A binder for this site on the energy transducer TonB from Mailhella faces two kinds of surface. One is a helix that mixes hydrophobic and acidic side chains. The other is a strand whose backbone offers hydrogen bonds. All structures and binding outcomes below are computed predictions, with no measurements behind them.

Target sequence: MEKAEKGRESEVLAVLLQAVEKHKRYPRQGRRSGAEGTCTLMVQVGGDGRVVSCTLAKVSGRSVLDAAAKRLGEKLVGLDVGSSGALKVLIPVHYRLTDR

Starting nanobody: QVQLVETGGGLVQPGGSLRLSCTASGFNFRSSFMRWVRQAPGKGLEWLSGIFGDGNTLTYADSVKGRFTISRDNAKNTLYLQMNSLQPDDTAVYFCAARESYRSGGIIVVNDIEYWGQGTQVTVSS

A model of the two together, with the target as the first chain:
């Protein structure tokens, strides 16, 4: 694996992970019902370096959390991640009640 | 195995400064996404700042931008947070966290597991 290609992936990951953390919202209905779980986003970056789509590759099994993860993914579409080519990234999103 | 150890917390007066350190072992520090997160009394986790690679890709939450500076020393496997102009609402337990990623068949997979330190208490009070 070439260093230049590896470094570009690191930049893309940093932008994506920051955006996920910035836009993640624990749904109120899910928090009230005690719902916890993990969804996995499939982020597809186009050749122009922008997010083309973000879909759920894996659901949590809790519809309220799956809907929240889908809304998060919608906020990523169009984001410029600086990639010089097309790329696919799998990102787990955890919903945990750790802060009450 | 994997360890993240935060140090540098303490009591400081409003307007003061502190520098937190997070020493890492047991994983590939140089190629990990590192971040700082805090938890104020009775509140949820708040993401503060992240840094990847050799320090060229940086992010900050709006609440700390301009006051806090994240940095890393890959030779020492250490992550830093310089905190200036501290105010009482910066009082919290501060954690460092790390995520690895890997490549599988042309897809980048972010590791499901995230490593966390035990946290260091920062108290800003007169």
């Amino acid at each position: 694996m070439e260093k230049a290609e590896k470094g570009r992936e690191s930049e893309v990951l940093a932008v994506l992970l920051q955006a996920v953390e910035k836009h993640k919202r624990y749904p109120r209905q899910g928090r009230r019902s005690g719902a916890e779980g993990t969804c996995t986003l499939m982020v597809q970056v186009g050749g122009d370096g922008r997010v083309v789509s973000c879909t759920l590759a894996k659901v949590s099994g809790r519809s309220v959390l799956d809907a929240a993860a889908k809304r998060l993914g919608e906020k990523l579409v169009g984001l410029d991640v600086g990639s010089s080519g097309a790329l696919k990234v799998l990102i787990p999103v955890h919903y945990r009640l750790t802060d009450r | 195995q994997v360890q993240l150890v935060e140090t540098g917390g303490g009591l400081v007066q409003p307007g003061g400064s502190l520098r937190l350190s997070c020493t890492a072992s047991g994983f590939n520090f140089r190629s990990s996404f590192m971040r700082w997160v805090r938890q104020a009394p009775g509140k949820g986790l708040e993401w503060l700042s992240g840094i990847f690679g050799d320090g060229n890709t940086l992010t900050y939450a709006d609440s700390v931008k301009g006051r806090f500076t994240i940095s890393r020393d890959n030779a020492k496997n250490t992550l830093y947070l310089q905190m200036n102009s501290l105010q009482p609402d910066d009082t919290a337990v501060y954690f460092c966290a790390a995520r690895e990623s890997y490549r599988s068949g042309g897809i980048i997979v972010v590791n499901d597991i995230e490593y966390w330190g035990q946290g260091t208490q920062v108290t800003v009070s007169s």

Numbering is sequential along each chain and follows no antibody scheme. Target residues are identified as such, and all others are the nanobody's. At the start, CDR1, CDR2 and framework W47 face the helix, while CDR3 runs alongside the strand.

## Step 1: positions 33, 107 and 111

If F33→Y + I107→S + N111→S is introduced, binding is predicted to improve. In CDR1, Y33 keeps an aromatic ring against target L17 but leaves target A14. In CDR3, S107 retains target K88 and loses target L90, while position 111 still only grazes target P92. Elsewhere, E46 gains a salt bridge to target R100, and E114 meets target H94. The local losses do not explain the gain, and no swap is isolated. This variant becomes the current lead.

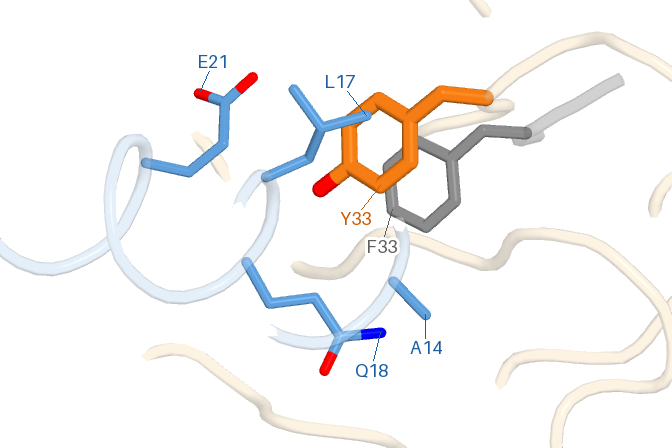
F33→Y, with the old side chain gray, the new one orange, and target A14, L17, Q18 and E21 blue. Here and below, any dashes link polar atoms that lie close in one sampled model; some don't hold up in repeat predictions, and the text doesn't count them.

## Step 2: positions 58, 110 and 114

Summary for L58→Y + V110→S + E114→I: a large predicted setback. No reliable complex emerges. In the current lead, V110 lies against target L17, I91 and P92, and E114 pairs with target R96, whereas CDR2's L58 is peripheral. A hydroxyl in that hydrophobic patch and the loss of a charge pair could both contribute.

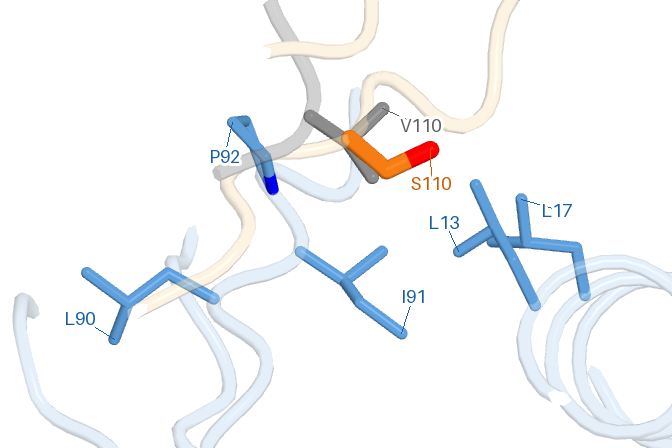
V110→S with target L13, L17, L90, I91 and P92.

## Step 3: positions 59, 103 and 108

With T59→N + R103→K + I108→N, the nanobody is expected to bind far less tightly, and its placement becomes uncertain. T59 normally hydrogen-bonds to target Q18, R103 pairs with target E9, and I108 nestles among target E9, L13, L87 and V89. Polar asparagine probably suits that largely nonpolar niche poorly, though the other swaps may share the blame.

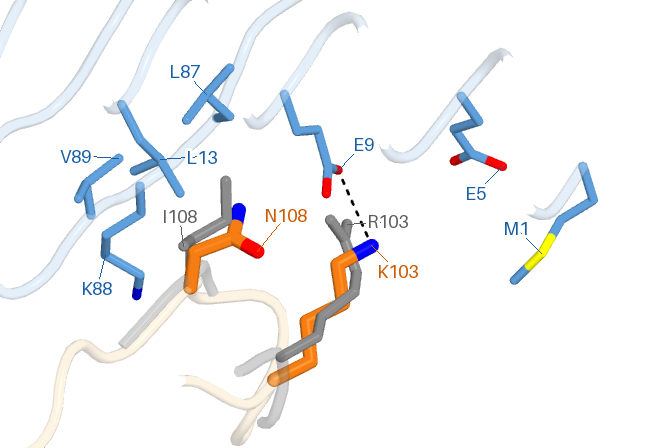
I108→N and R103→K with target E9, L13, L87 and V89.

## Step 4: positions 109, 111 and 114

V109→L + S111→M + E114→N — predicted call: far worse. The variant has no dependable bound structure. Leucine replaces a strand-favoring valine that rests on target L90, methionine adds bulk near target P92, and asparagine cannot form E114's salt bridge. Any of these might unsettle CDR3.

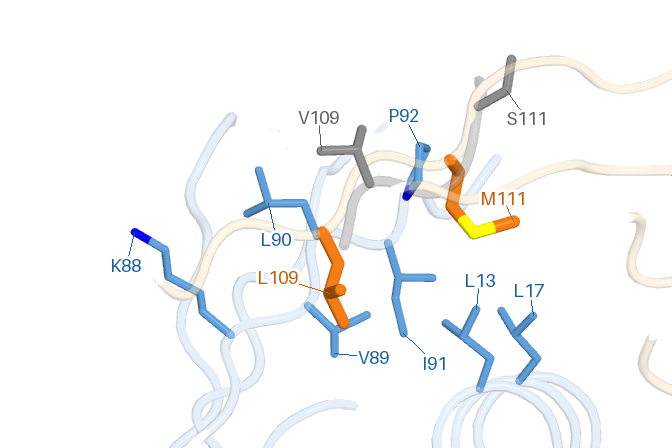
V109→L and S111→M laid onto the earlier design's pose, with target L90, I91 and P92.

## Step 5: positions 33 and 52

If Y33→W + F52→L is introduced, binding is predicted to weaken. The larger W33 touches target A14 as well as L17, and CDR2's L52 keeps phenylalanine's contacts with target S10, L13 and A14. Farther away, target R100 trades its salt bridge with E46 for contact with L45 and F95. That trade may matter, since the local contacts offer no clear explanation.

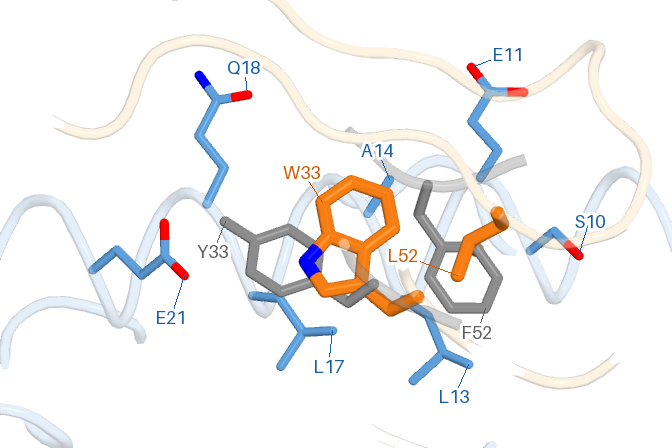
F52→L and Y33→W with target S10, L13, A14 and L17.

## Step 6: positions 33, 52 and 114

Summary for Y33→W + F52→L + E114→D: a predicted setback. W33 again adds target A14, while L52 shifts from target L13 to E11. Aspartate keeps the charge at 114 but loses target H94 and R96, presumably because it is shorter. The outcome resembles step 5, so any extra cost is unclear.

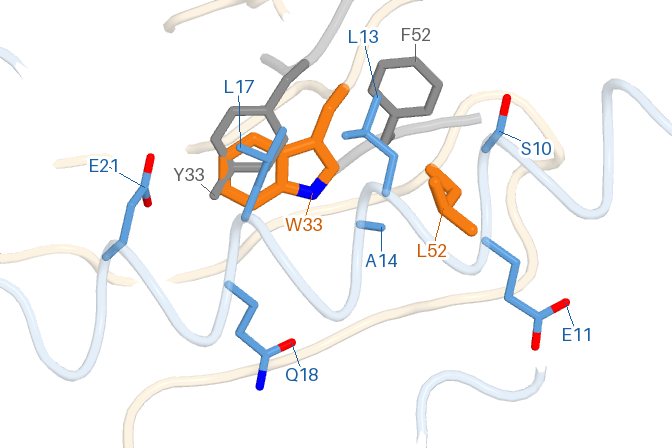
F52→L and Y33→W with target S10, E11, L13, A14 and L17.

## Step 7: positions 51 and 108

With I51→L + I108→D, binding is expected to be much weaker, and no convincing arrangement is found. I51 only skims target Q18, whereas I108 combines hydrophobic contact with backbone hydrogen bonds to target K88 and L90. The likelier culprit is the carboxylate, placed among nonpolar groups and beside acidic target E9.

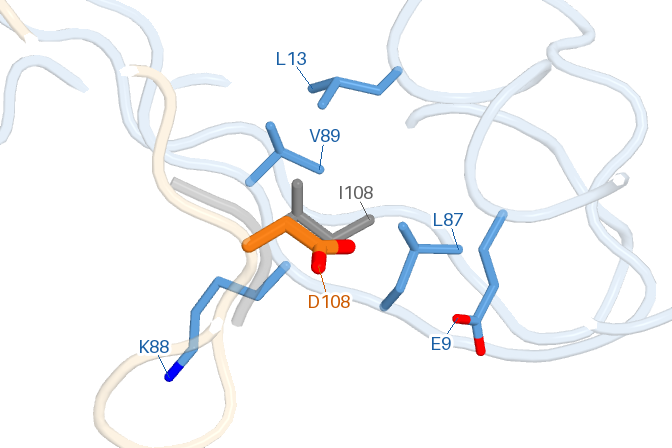
I108→D with target E9, L13, L87, K88 and V89.

## Step 8: positions 52 and 103

F52→L + R103→F — predicted call: far worse. L52 now reaches only target A14. F103 makes a backbone hydrogen bond to target E2, but its uncharged ring cannot replace arginine's salt bridge to target E9. Reduced helix coverage and the missing charge may both count. The step 1 design remains the current lead.

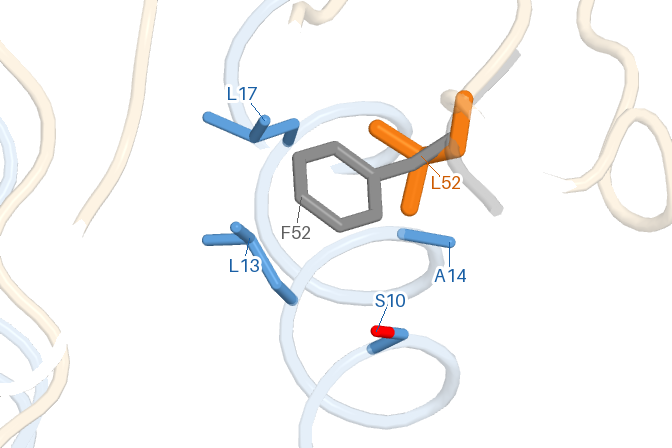
F52→L with target S10, L13, A14 and L17.

## Step 9: positions 31 and 99

If S31→K + R99→N is introduced, modelled binding improves. Neither residue at 31 holds a lasting contact. In CDR3, R99 hydrogen-bonds to the backbone of target P92, while the shorter N99 bonds to target H94 instead. D54 gains a hydrogen bond to target S10 and D112 a salt bridge to target K58, although R35 loses its bridge to target E21. The rearranged polar network may explain the benefit. Both swaps are carried forward, their separate effects unknown.

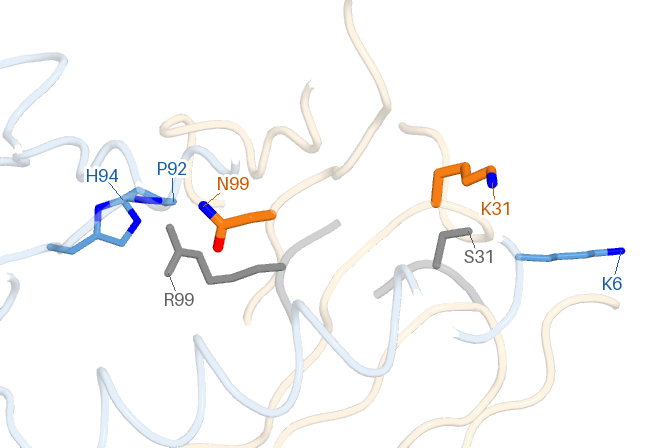
R99→N and S31→K with target K6, P92 and H94.

## Step 10: positions 52 and 58

Summary for F52→I + L58→A: a neutral change in predicted binding. I52 keeps target S10, L13 and A14 but loses L17, and the small A58 withdraws from target A14 and Q18. D54 loses its hydrogen bond, while T57 and T59 touch more of the helix, perhaps compensating. The current lead stands.

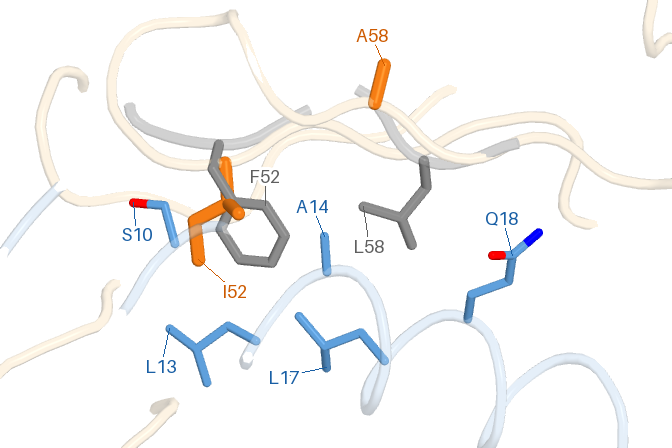
F52→I and L58→A with target S10, L13, A14, L17 and Q18.

## Step 11: positions 56 and 112

With N56→Q + D112→Y, the nanobody is expected to bind far less tightly and cannot be placed reliably. N56 lies at the fringe of the helix, and glutamine preserves its amide. Exchanging D112's salt bridge to target K58 for a bulky neutral ring seems the more damaging swap.

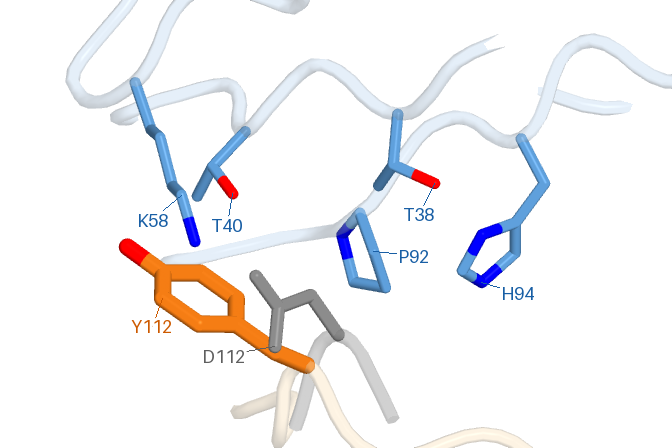
D112→Y laid onto the earlier design's pose, with target T38, T40, K58, P92 and H94.

## Step 12: positions 103, 111 and 112

R103→K + S111→K + D112→N — predicted call: far worse. The nanobody sits differently, with K111 brushing target E2 and N112 brushing target A86. R103's salt bridges to target E5 and E9 vanish despite lysine's charge, as does D112's to target K58. A more positive CDR3 may disfavor the original fit.

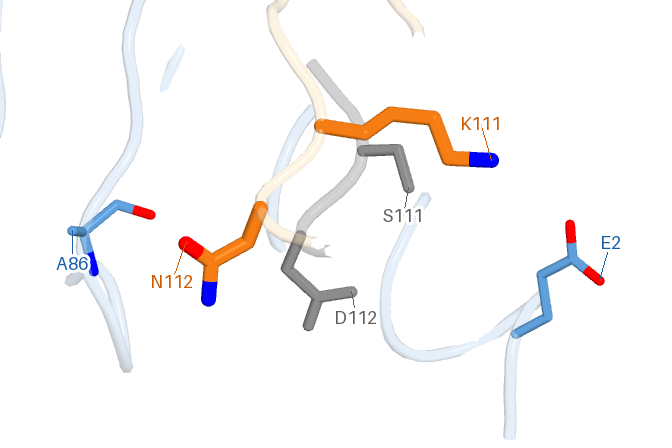
D112→N and S111→K with target E2 and A86, the old binder laid onto the new pose.

## Step 13: positions 58 and 111

If L58→F + S111→R is introduced, binding is predicted to weaken sharply. The orientation changes again. Position 58 leaves target A14 and Q18 for a glancing contact with target A57, and R111 pairs with target E2 and E9. New salt bridges apparently cannot repay the loss of the earlier arrangement.

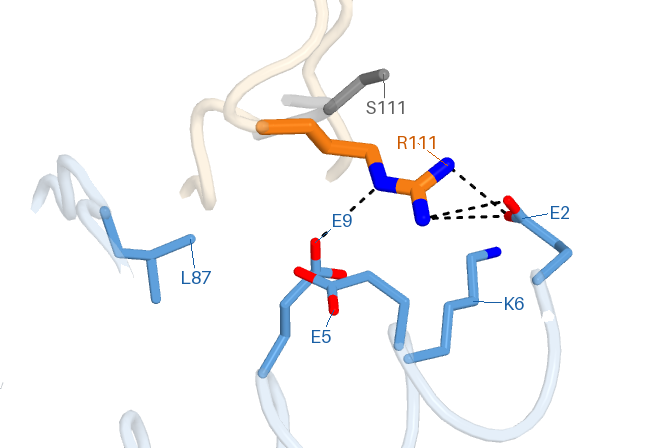
S111→R with target E2, E5, K6 and E9, the old binder laid onto the new pose.

## Step 14: positions 52, 58 and 101

Summary for F52→I + L58→A + S101→V: a predicted improvement. I52 contacts target L13 and A14, and A58 again withdraws. In CDR3, serine scarcely reaches target L13, but valine settles against it, while I108 gives up that contact. Because the other two swaps are neutral together in step 10, the gain points to V101, probably through better hydrophobic cover of the leucine. All three enter the current lead.

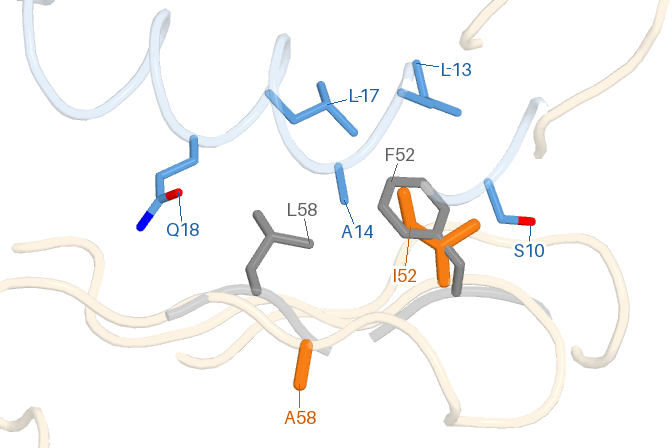
F52→I and L58→A with target S10, L13, A14, L17 and Q18.

## Step 15: positions 99 and 107

With N99→E + S107→I, the nanobody is expected to bind about as tightly. Glutamate preserves the hydrogen bond to target H94. Isoleucine adds target V89 and L90 to the existing contact with K88, while T57 loses target S10. Broader strand contact brings no evident net gain, and neither swap is kept.

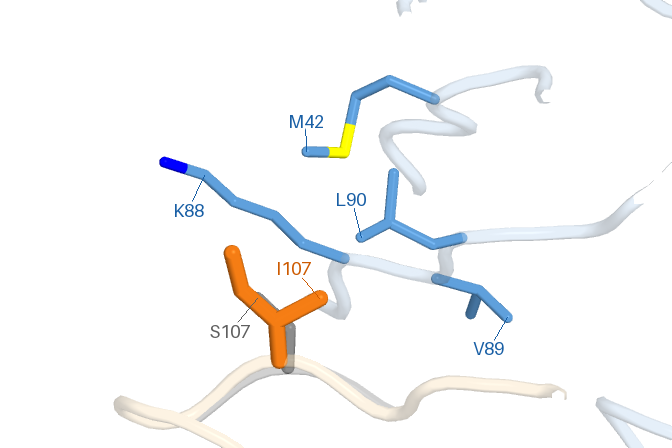
S107→I with target M42, K88, V89 and L90.

## Step 16: positions 33, 57 and 111

Y33→V + T57→R + S111→K — predicted call: worse. V33 still meets target L17, and K111 stays marginal beside target P92. R57 keeps target A14 but loses S10 and E11, suggesting that compact threonine fits the helix better. N99's bond to target H94 and W116's contact with target R96 also disappear, though D112's backbone now bonds to that histidine. The cause is not isolated, and the swaps are dropped.

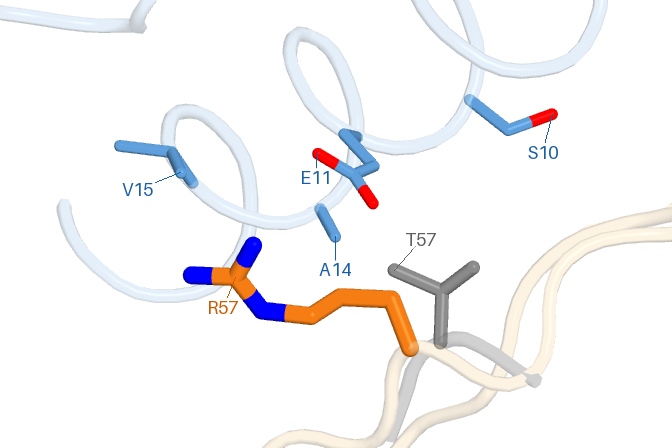
T57→R with target S10, E11, A14 and V15.

## The resulting design

The best design is that of step 14, predicted to bind far better than the start. It carries S31→K + F33→Y + F52→I + L58→A + R99→N + S101→V + I107→S + N111→S.

Final sequence: QVQLVETGGGLVQPGGSLRLSCTASGFNFRKSYMRWVRQAPGKGLEWLSGIIGDGNTATYADSVKGRFTISRDNAKNTLYLQMNSLQPDDTAVYFCAANEVYRSGGSIVVSDIEYWGQGTQVTVSS

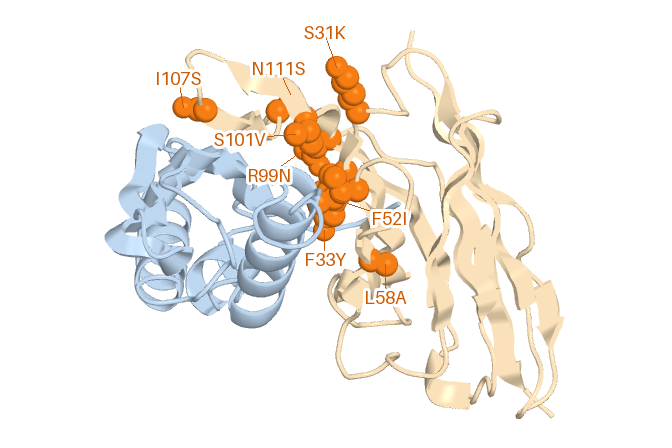
The final complex, with the target pale blue, the binder pale orange, and side chains that differ from the start as orange spheres.

The predictions favor a hydrophobic, beta-branched CDR3 stretch of I108, V109 and V110, with backbone hydrogen bonds to target K88 and L90. Against the helix, they favor an aromatic Y33 on target L17, nonpolar residues at 52 and 101 on target L13, and compact threonines at 57 and 59, supported by framework W47. Around this core, the preferred polar pairs are R103 with target E9, D112 with target K58, E114 with target R96, and a hydrogen-bonding residue at 99 with target H94.

Variants with polar residues at 108 or 110, long side chains at 111, leucine at 52, or replacements for the charged residues at 103, 112 and 114 all have weaker predicted binding. These are the swaps to avoid, with the caution that each appears only in combination with others.